Side-chain replacements in a minibinder against a bacterial Knr4/Smi1-like protein

The target is a bacterial Knr4/Smi1-like domain-containing protein.

Target sequence: MIEVDKKSIVYPLPSNERIADFEKAYRIEFPSEYKDFLKKYNGATLLTNILKIRDFEYIVERFLCLLDEPNENKIDGWYDLSVVLTQLDDRLIEDEDMVGMNIIPIASMFAGNFICLDYRNNSDPEIVIWFHEESGEFSPVTDKIADSINDFFNMLSKD

Starting minibinder: GRPFELRLKVKEYDVRIRRFYDPSEDTYDYFVIVEGDDPLNRAVLQSRIRKALAAEVEPDEDEERTARAVVEDVIDELEEELRQ

In silico complex, binder last:
């Protein structure tokens, strides 16, 4: 069960209409559990922020937020879903001819890496790490870590 | 086939627009990429341009002219907001 640092929640919380607008713009459908997270805990840091995979331990720095006007929030705007997608651009796209995005960052990690929803193989997305240093234009490098957002949440722990 | 694509240069922004037909709603929708230095403003412009293009109910004879006018108006609005 995830535990959220309530002081880290980014307001205003996104409306259903704002979330639907994002989904239409990027031609995806978010898992309902992730939409619930956005509506309750937009952009938050978790107290349960440790991700353990075999012999490796990673820190999830914070979740990205969904803002109406990210350029009006000079602190949290840099962590807006659309802003991160814009910065990473073609490094998240395998097929130059695709309309929309198939790898959607949802949380930041160290070294410029991101936890992402991965729609490349299924409309119900898997969860992957996208690796900044190894990825290039039209050549994202990822590693699958969970079958669903709920499985991902259940992998997280404290210290 | 590839979606229809326009490339526009408006002030300091390079704007790429891909239009696609949505058969489920019998409408056009757009994917907009804005190049530039400030990703906060670029993300806002991409969203506003997409919505403004989708609000054009009937494309006129010159799709590029219509798209350019929309892009210019959106950029002008944002720049005015930033100068407040």
């Amino acid at each position: 069960m995830i535990e959220v640092d309530k002081k880290s929640i980014v307001y205003p919380l996104p409306s259903n209409e704002r979330i639907a607008d994002f989904e239409k713009a990027y031609r995806i459908e978010f898992p309902s559990e992730y939409k619930d997270f956005l509506k309750k805990y937009n952009g938050a840091t978790l107290l349960t922020n440790i991700l353990k995979i075999r012999d490796f331990e990673y820190i999830v720095e914070r979740f990205l937020c969904l803002l109406d006007e990210p350029n009006e929030n000079k602190i949290d705007g840099w962590y807006d879903l659309s802003v991160v997608l814009t910065q990473l651009d073609d490094r998240l796209i395998e097929d130059e001819d695709m309309v929309g995005m198939n790898i959607i960052p949802i949380a930041s990690m160290f070294a410029g890496n991101f936890i992402c929803l991965d729609y490349r193989n299924n409309s119900d997305p898997e969860i992957v790490i996208w690796f900044h240093e190894e990825s290039g234009e039209f050549s994202p490098v990822t590693d699958k870590i969970a079958d669903s957002i709920n499985d991902f949440f259940n992998m997280l722990s404290k210290d | 086939g590839r979606p229809f694509e326009l490339r526009l240069k408006v002030k300091e922004y390079d704007v790429r627009i891909r239009r696609f037909y949505d058969p489920s709603e019998d409408t056009y929708d757009y994917f907009v990429i804005v190049e530039g230095d400030d990703p906060l403003n670029r993300a806002v412009l991409q969203s506003r341009i997409r919505k403004a293009l989708a609000a054009e109910v009937e494309p006129d004879e010159d799709e590029e002219r219509t798209a350019r006018a929309v892009v210019e108006d959106v950029i002008d609005e944002l720049e005015e907001e930033l100068r407040q």

All structures and effects described here come from a prediction model rather than from measurement, and may not reflect real binding.

The first step makes the replacement Ser47Arg in the binder's first helix, where the serine only grazes target Asp21. The result is a large predicted loss, and the starting design remains the template. The model cannot place the variant reliably on the target, so no contacts are available to explain why an arginine beside an acidic residue fares so poorly here.

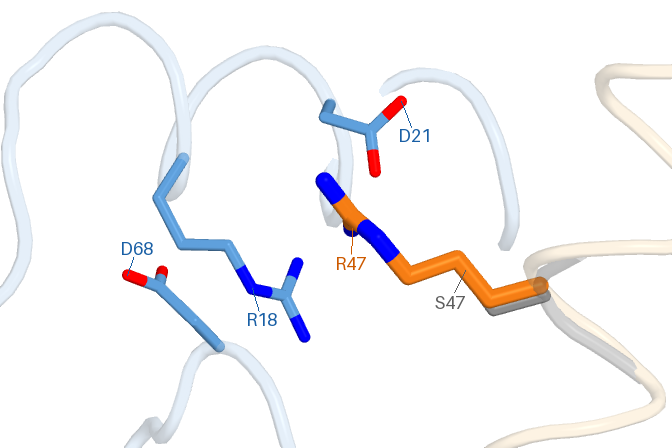
Ser47Arg, overlaid on the starting pose near target Arg18, Asp21 and Asp68, with the old side chain gray, the new one orange and target residues blue. The close-ups each come from a single predicted structure, whose polar contacts are dashed; the discussion ignores those that don't recur across predictions.

The next step is Glu35Asp/Leu40Phe/Val44Ala. Binder Glu35 lies near the like-charged target Asp89, Leu40 rests against target Asn71, Gly77, Trp78 and Val83, and Val44 meets target Pro70 and Asn71. The variant ranks far lower and is set aside. Its position on the target is uncertain. A bulkier residue at 40 and a smaller one at 44 may spoil the fit of the helix, but the three effects cannot be separated.

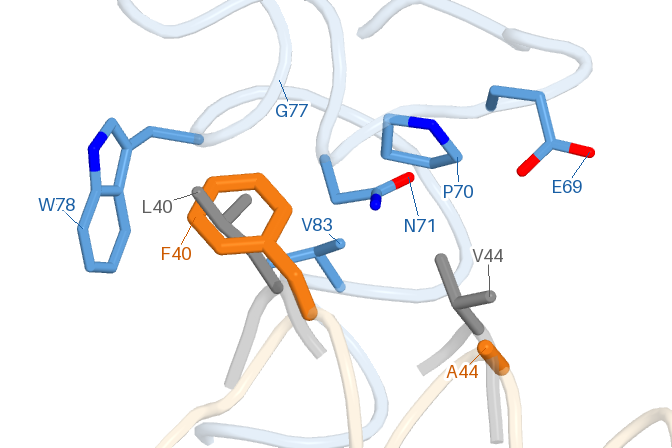
Leu40Phe and Val44Ala with target Glu69, Pro70, Asn71, Gly77, Trp78 and Val83.

Arg18Val/Pro39Asn/Arg50Phe follows. Binder Arg18 hydrogen-bonds to the backbone of target Glu96 and Met98 and lies against Val99. Pro39 contacts target Trp78 and Gln87, while Arg50 forms a salt bridge with target Asp21 and touches Ala25. This design comes out far behind in the prediction, leaving the template unchanged. No dependable binding mode emerges, plausibly because valine and phenylalanine can supply neither the hydrogen bonds nor the charge of the arginines.

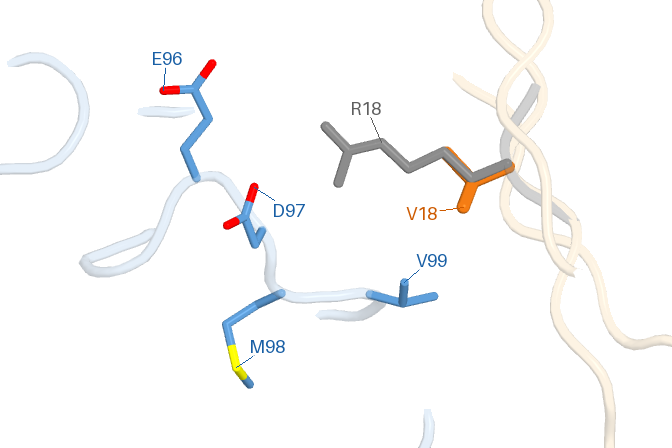
Arg18Val, overlaid on the starting pose beside target Glu96, Asp97, Met98 and Val99.

In Arg16Lys/Leu78Phe, the binder's Arg16 has no lasting target contact, and its Leu78, in the second helix, only brushes target Asn71. Predicted affinity is much higher, and the variant becomes the template. Lys16 and Phe78 engage the target no more than their predecessors, although a salt bridge appears between binder Asp22 and target Lys24. The contacts hardly explain so large a change, which may be an indirect effect on the binder's own fold.

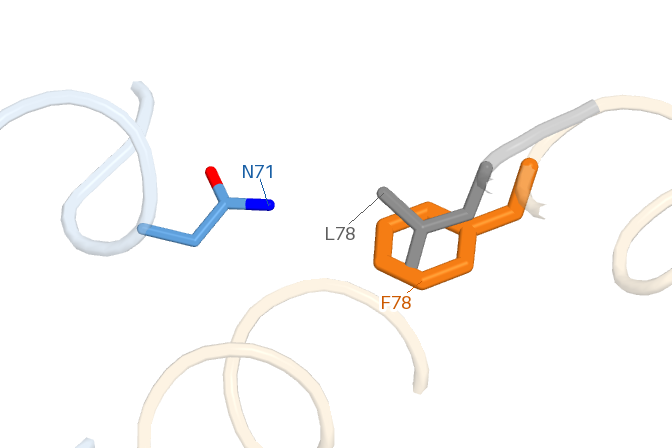
Leu78Phe with target Asn71.

The following step combines Ile33Val/Glu35Lys/Ser47Arg. In this template, binder Ile33 and Glu35 on the third strand make no persistent target contact, and Ser47 skims target Asp21. The combination is predicted to stabilize the complex and is carried forward. Val33 stays clear of the target, but Lys35 forms salt bridges with target Asp89 and Asp90. Arg47 pairs with target Asp21 and hydrogen-bonds to the backbone of Asp68, despite lying against the target's positive Arg18. Better charge complementarity is the likely reason, though no single replacement can be credited. Since Ser47Arg alone gave a large predicted loss earlier, its effect seems to depend on the surrounding sequence.

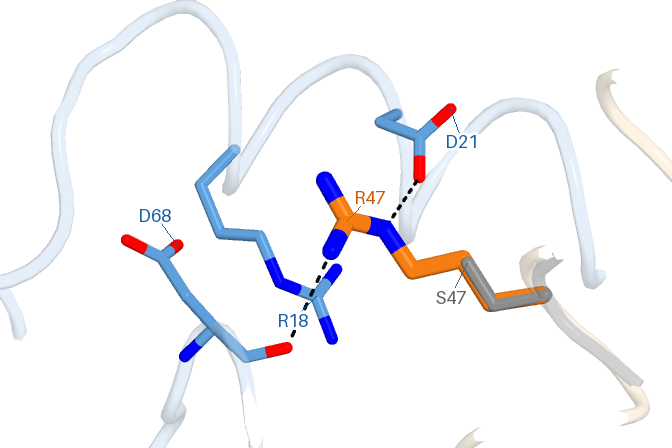
Ser47Arg with target Arg18, Asp21 and Asp68.

Arg42Gly changes a residue of the binder's first helix that leans on target Thr86 and hydrogen-bonds to its backbone. A predicted gain follows, and this design becomes the template. Gly42 makes no stable contact, but the surroundings shift. Binder Lys35 settles against target Thr86 and Asp89 while releasing Asp90, Phe31 reaches target Met101, and Ala43 leaves target Ser82 and Val83. Removing the long side chain may let the binder's strand sit closer, so a residue that makes contacts is not necessarily an asset.

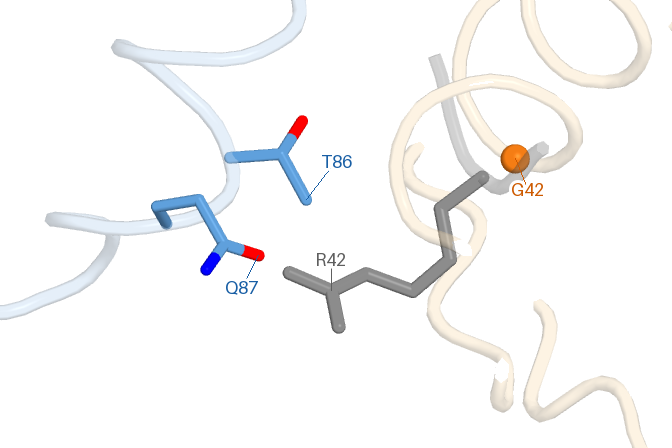
Arg42Gly with target Thr86 and Gln87.

Next comes Phe31Leu/Lys51Glu. The ring of binder Phe31 nestles among target Tyr26, Val99, Gly100 and Met101, whereas Lys51 now has only slight contact with target Asp21. The pair ranks lower and is not kept. Leu31 merely grazes the patch that the ring covered, and Glu51 puts a negative charge near Asp21. Looser packing, repulsion or both could be responsible.

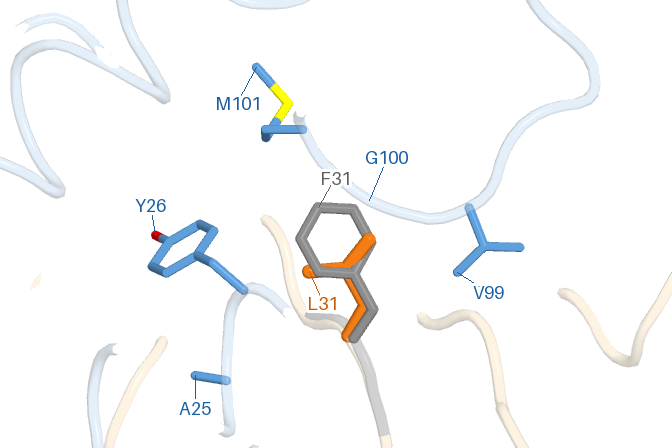
Phe31Leu with target Ala25, Tyr26, Val99, Gly100 and Met101.

Lys35His replaces the binder lysine that lies along target Thr86 and forms a salt bridge with Asp89. The prediction is essentially unchanged, so the template keeps lysine. His35 still rests on Thr86 and hydrogen-bonds both to its backbone and to Asp89. This suggests that a well-placed hydrogen-bonding group can stand in for the positive charge.

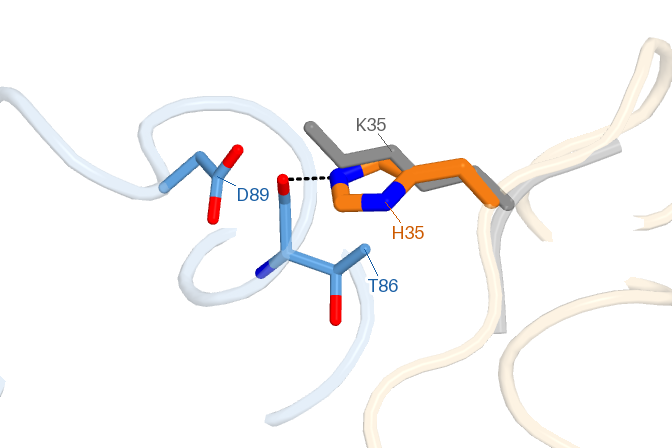
Lys35His with target Thr86 and Asp89.

Leu40Asn/Asn41Ser alters two neighbors in the first helix. Binder Leu40 is now surrounded by target Pro70, Asn71, Lys74, Gly77, Trp78 and Val83, and Asn41 hydrogen-bonds to target Asn71. Predicted affinity is lower, and both replacements are dropped. Asn40 loses Lys74, Trp78 and Val83, and the shorter Ser41 no longer makes the hydrogen bond. Binder Ala43 regains target Val83, but this apparently cannot offset the thinner hydrophobic contact and the missing bond.

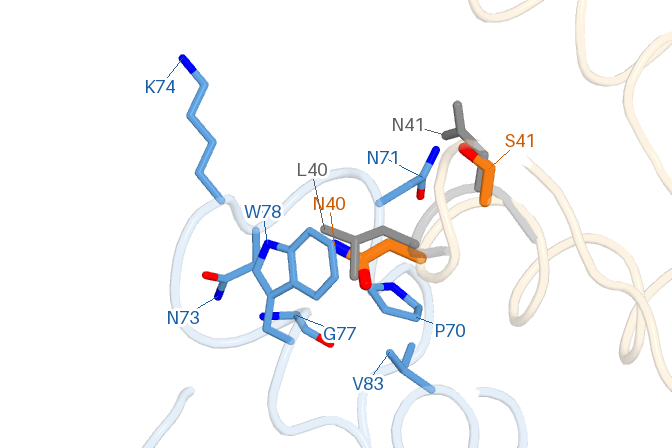
Leu40Asn and Asn41Ser with target Pro70, Asn71, Asn73, Lys74, Gly77, Trp78 and Val83.

The next step is Arg18Glu/Pro39Ala/Arg50Lys. Binder Arg18 bonds to the backbone of target Glu96, Asp97 and Met98, Pro39 sits against target Trp78 and Gln87, and Arg50 pairs with target Asp21. The outcome is a large predicted loss, and the template stands. The model finds no convincing arrangement for the complex. Glutamate cannot donate hydrogen bonds as arginine does and would face an acidic loop. However, these three positions are only ever changed together, so the importance of each remains unresolved.

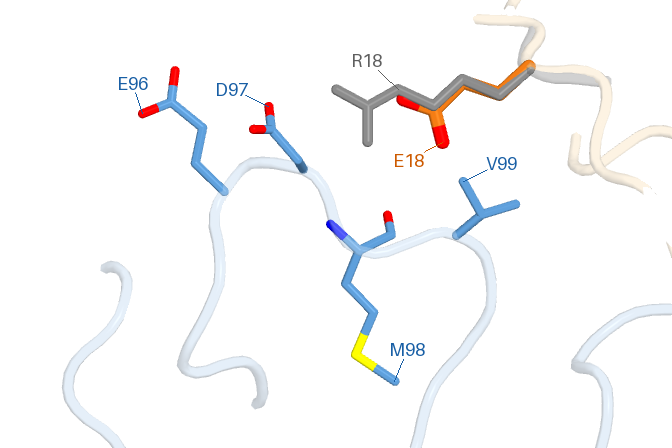
Arg18Glu, overlaid on the template's pose beside target Glu96, Asp97, Met98 and Val99.

Glu25Leu changes a binder loop residue that forms a salt bridge with target Lys24. The variant ranks about level with the template, which is retained. Leu25 makes only fleeting contact with the lysine. The lost bridge appears to contribute little, as is common for ion pairs on flexible loops.

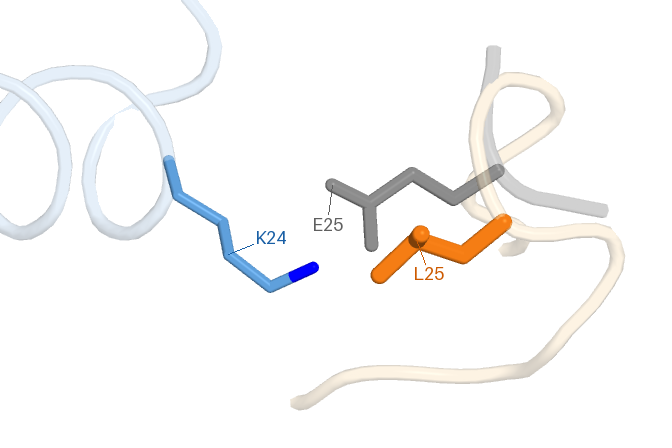
Glu25Leu with target Lys24.

Val33Thr introduces a hydroxyl group where the binder's valine just reaches target Thr86. The prediction shows no appreciable change, and valine stays. Thr33 has no lasting target contact, and binder Arg18 stops resting against target Asp97. Threonine resembles valine in shape and also suits a strand, which probably explains the tolerance.

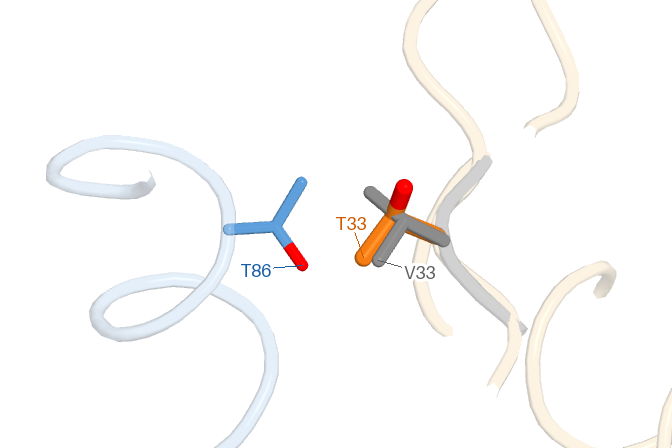
Val33Thr with target Thr86.

Val33Leu/Lys35Ala pairs that marginal position with the binder lysine that engages target Thr86 and Asp89. The change is predicted to destabilize the complex and is not adopted. Leu33 only brushes Asp89, and Ala35 falls short of the target. Binder Gln46 also loses its hydrogen bond to Thr86, although Ala43 recovers target Ser82 and Val83. The loss of polar contacts around Thr86 and Asp89 is a likely cause, but the leucine may contribute.

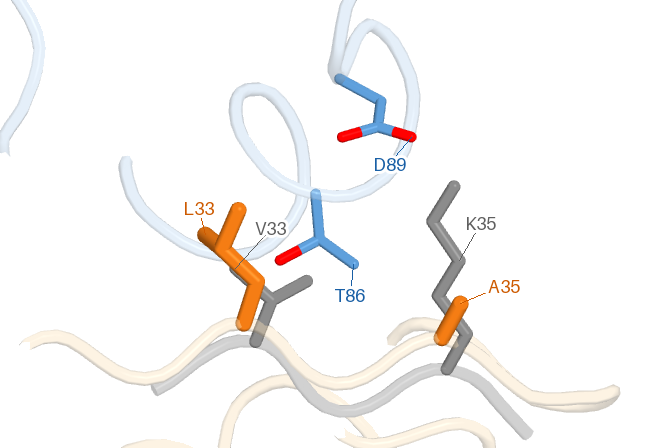
Val33Leu and Lys35Ala with target Thr86 and Asp89.

In Phe20Tyr/Asp62Asn, binder Phe20 lies against target Arg27 and Val99, while Asp62 sits in a loop with no regular target contact. Predicted affinity is about the same, and the template is unchanged. Tyr20 preserves the ring's contacts and adds a hydrogen bond to the backbone of target Lys24, and Asn62 remains uninvolved. The new bond may do little more than repay the cost of removing water from the hydroxyl.

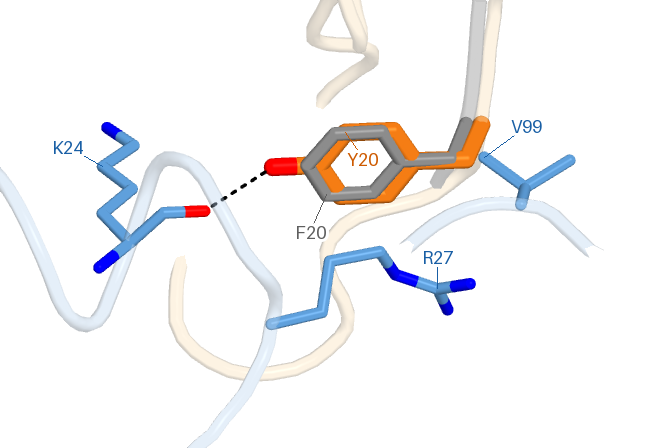
Phe20Tyr with target Lys24, Arg27 and Val99.

Lys35Leu/Arg47Ser replaces two of the binder's positive charges. Lys35 pairs with target Asp89, and Arg47 now forms salt bridges with both target Asp21 and Asp68. The variant comes out behind in the prediction and is discarded. Leu35 only skims target Thr86, and Ser47 hardly reaches Asp21. This supports the value of charge pairing at these sites, without showing which matters more.

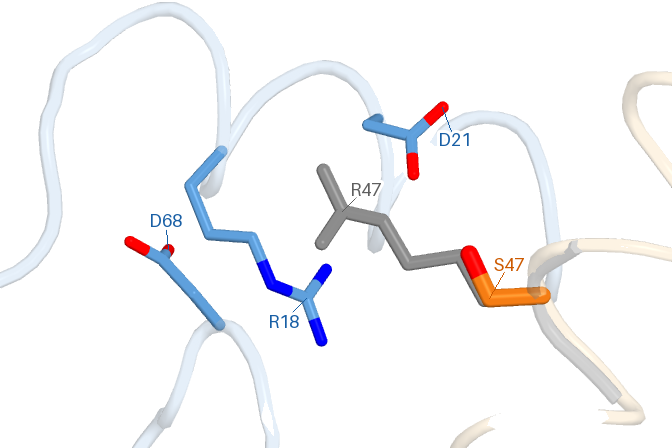
Arg47Ser with target Arg18, Asp21 and Asp68.

Val34Lys places a charge on the third strand, where the binder's valine has only glancing contact with target Thr86. It ranks far lower, and the template is kept. Lys34 is equally peripheral to the interface. Binder Arg18 and Lys35 gain salt bridges with target Asp97 and Asp90, respectively, but binder Phe31, Lys35 and Leu40 lose contact with target Met101, Thr86 and Pro70, in that order. Strand side chains alternate in direction, so residue 34 probably faces the binder's core, where a charge would disturb the fold.

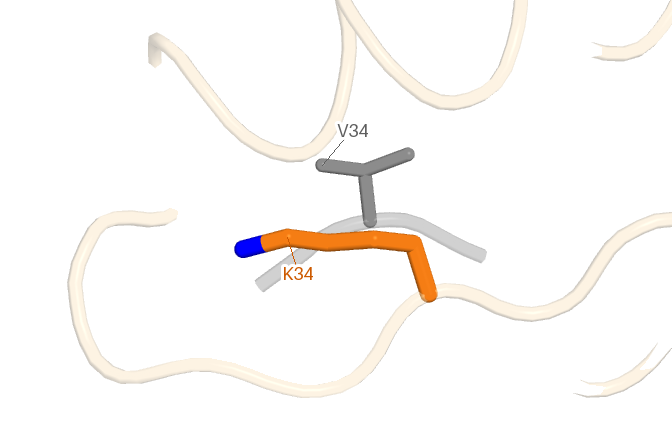
Val34Lys, with no target residue close enough to be drawn.

The best design is therefore the template obtained with Arg42Gly. It carries Arg16Lys/Ile33Val/Glu35Lys/Arg42Gly/Ser47Arg/Leu78Phe, ranks far higher than the starting design and has a confidently predicted interface.

Final sequence: GRPFELRLKVKEYDVKIRRFYDPSEDTYDYFVVVKGDDPLNGAVLQRRIRKALAAEVEPDEDEERTARAVVEDVIDEFEEELRQ

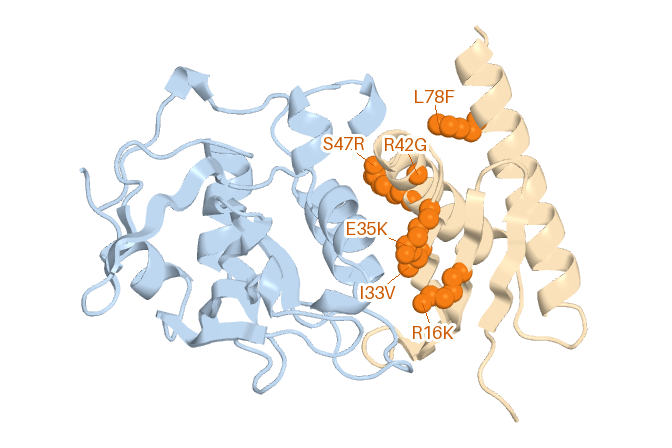
The final complex, with the target pale blue, the binder pale orange and the side chains that differ from the start as orange spheres.

For this target, the predictions favor hydrophobic anchors flanked by polar groups that complement its acidic residues. The anchors are binder Leu40 against target Trp78 and Val83, Phe31 against target Tyr26 and Val99 to Met101, and an aromatic ring at binder position 20. Lysine or histidine at binder position 35 suits target Asp89, and Asn41 bonds to target Asn71. Binder Arg47 serves target Asp21 and Asp68, though only in a suitable sequence background. Binder Arg18, Pro39 and Arg50 are best kept as a group, bearing in mind that most of these assignments rest on combined replacements.

The predictions also prefer glycine to arginine at binder position 42 and favor the Lys16/Phe78 pair, while tolerating leucine at 25 and threonine at 33. They argue against a charge at binder position 34, against shrinking the hydrophobic anchors, and against acidic or nonpolar residues in place of the basic ones that face the target's aspartates.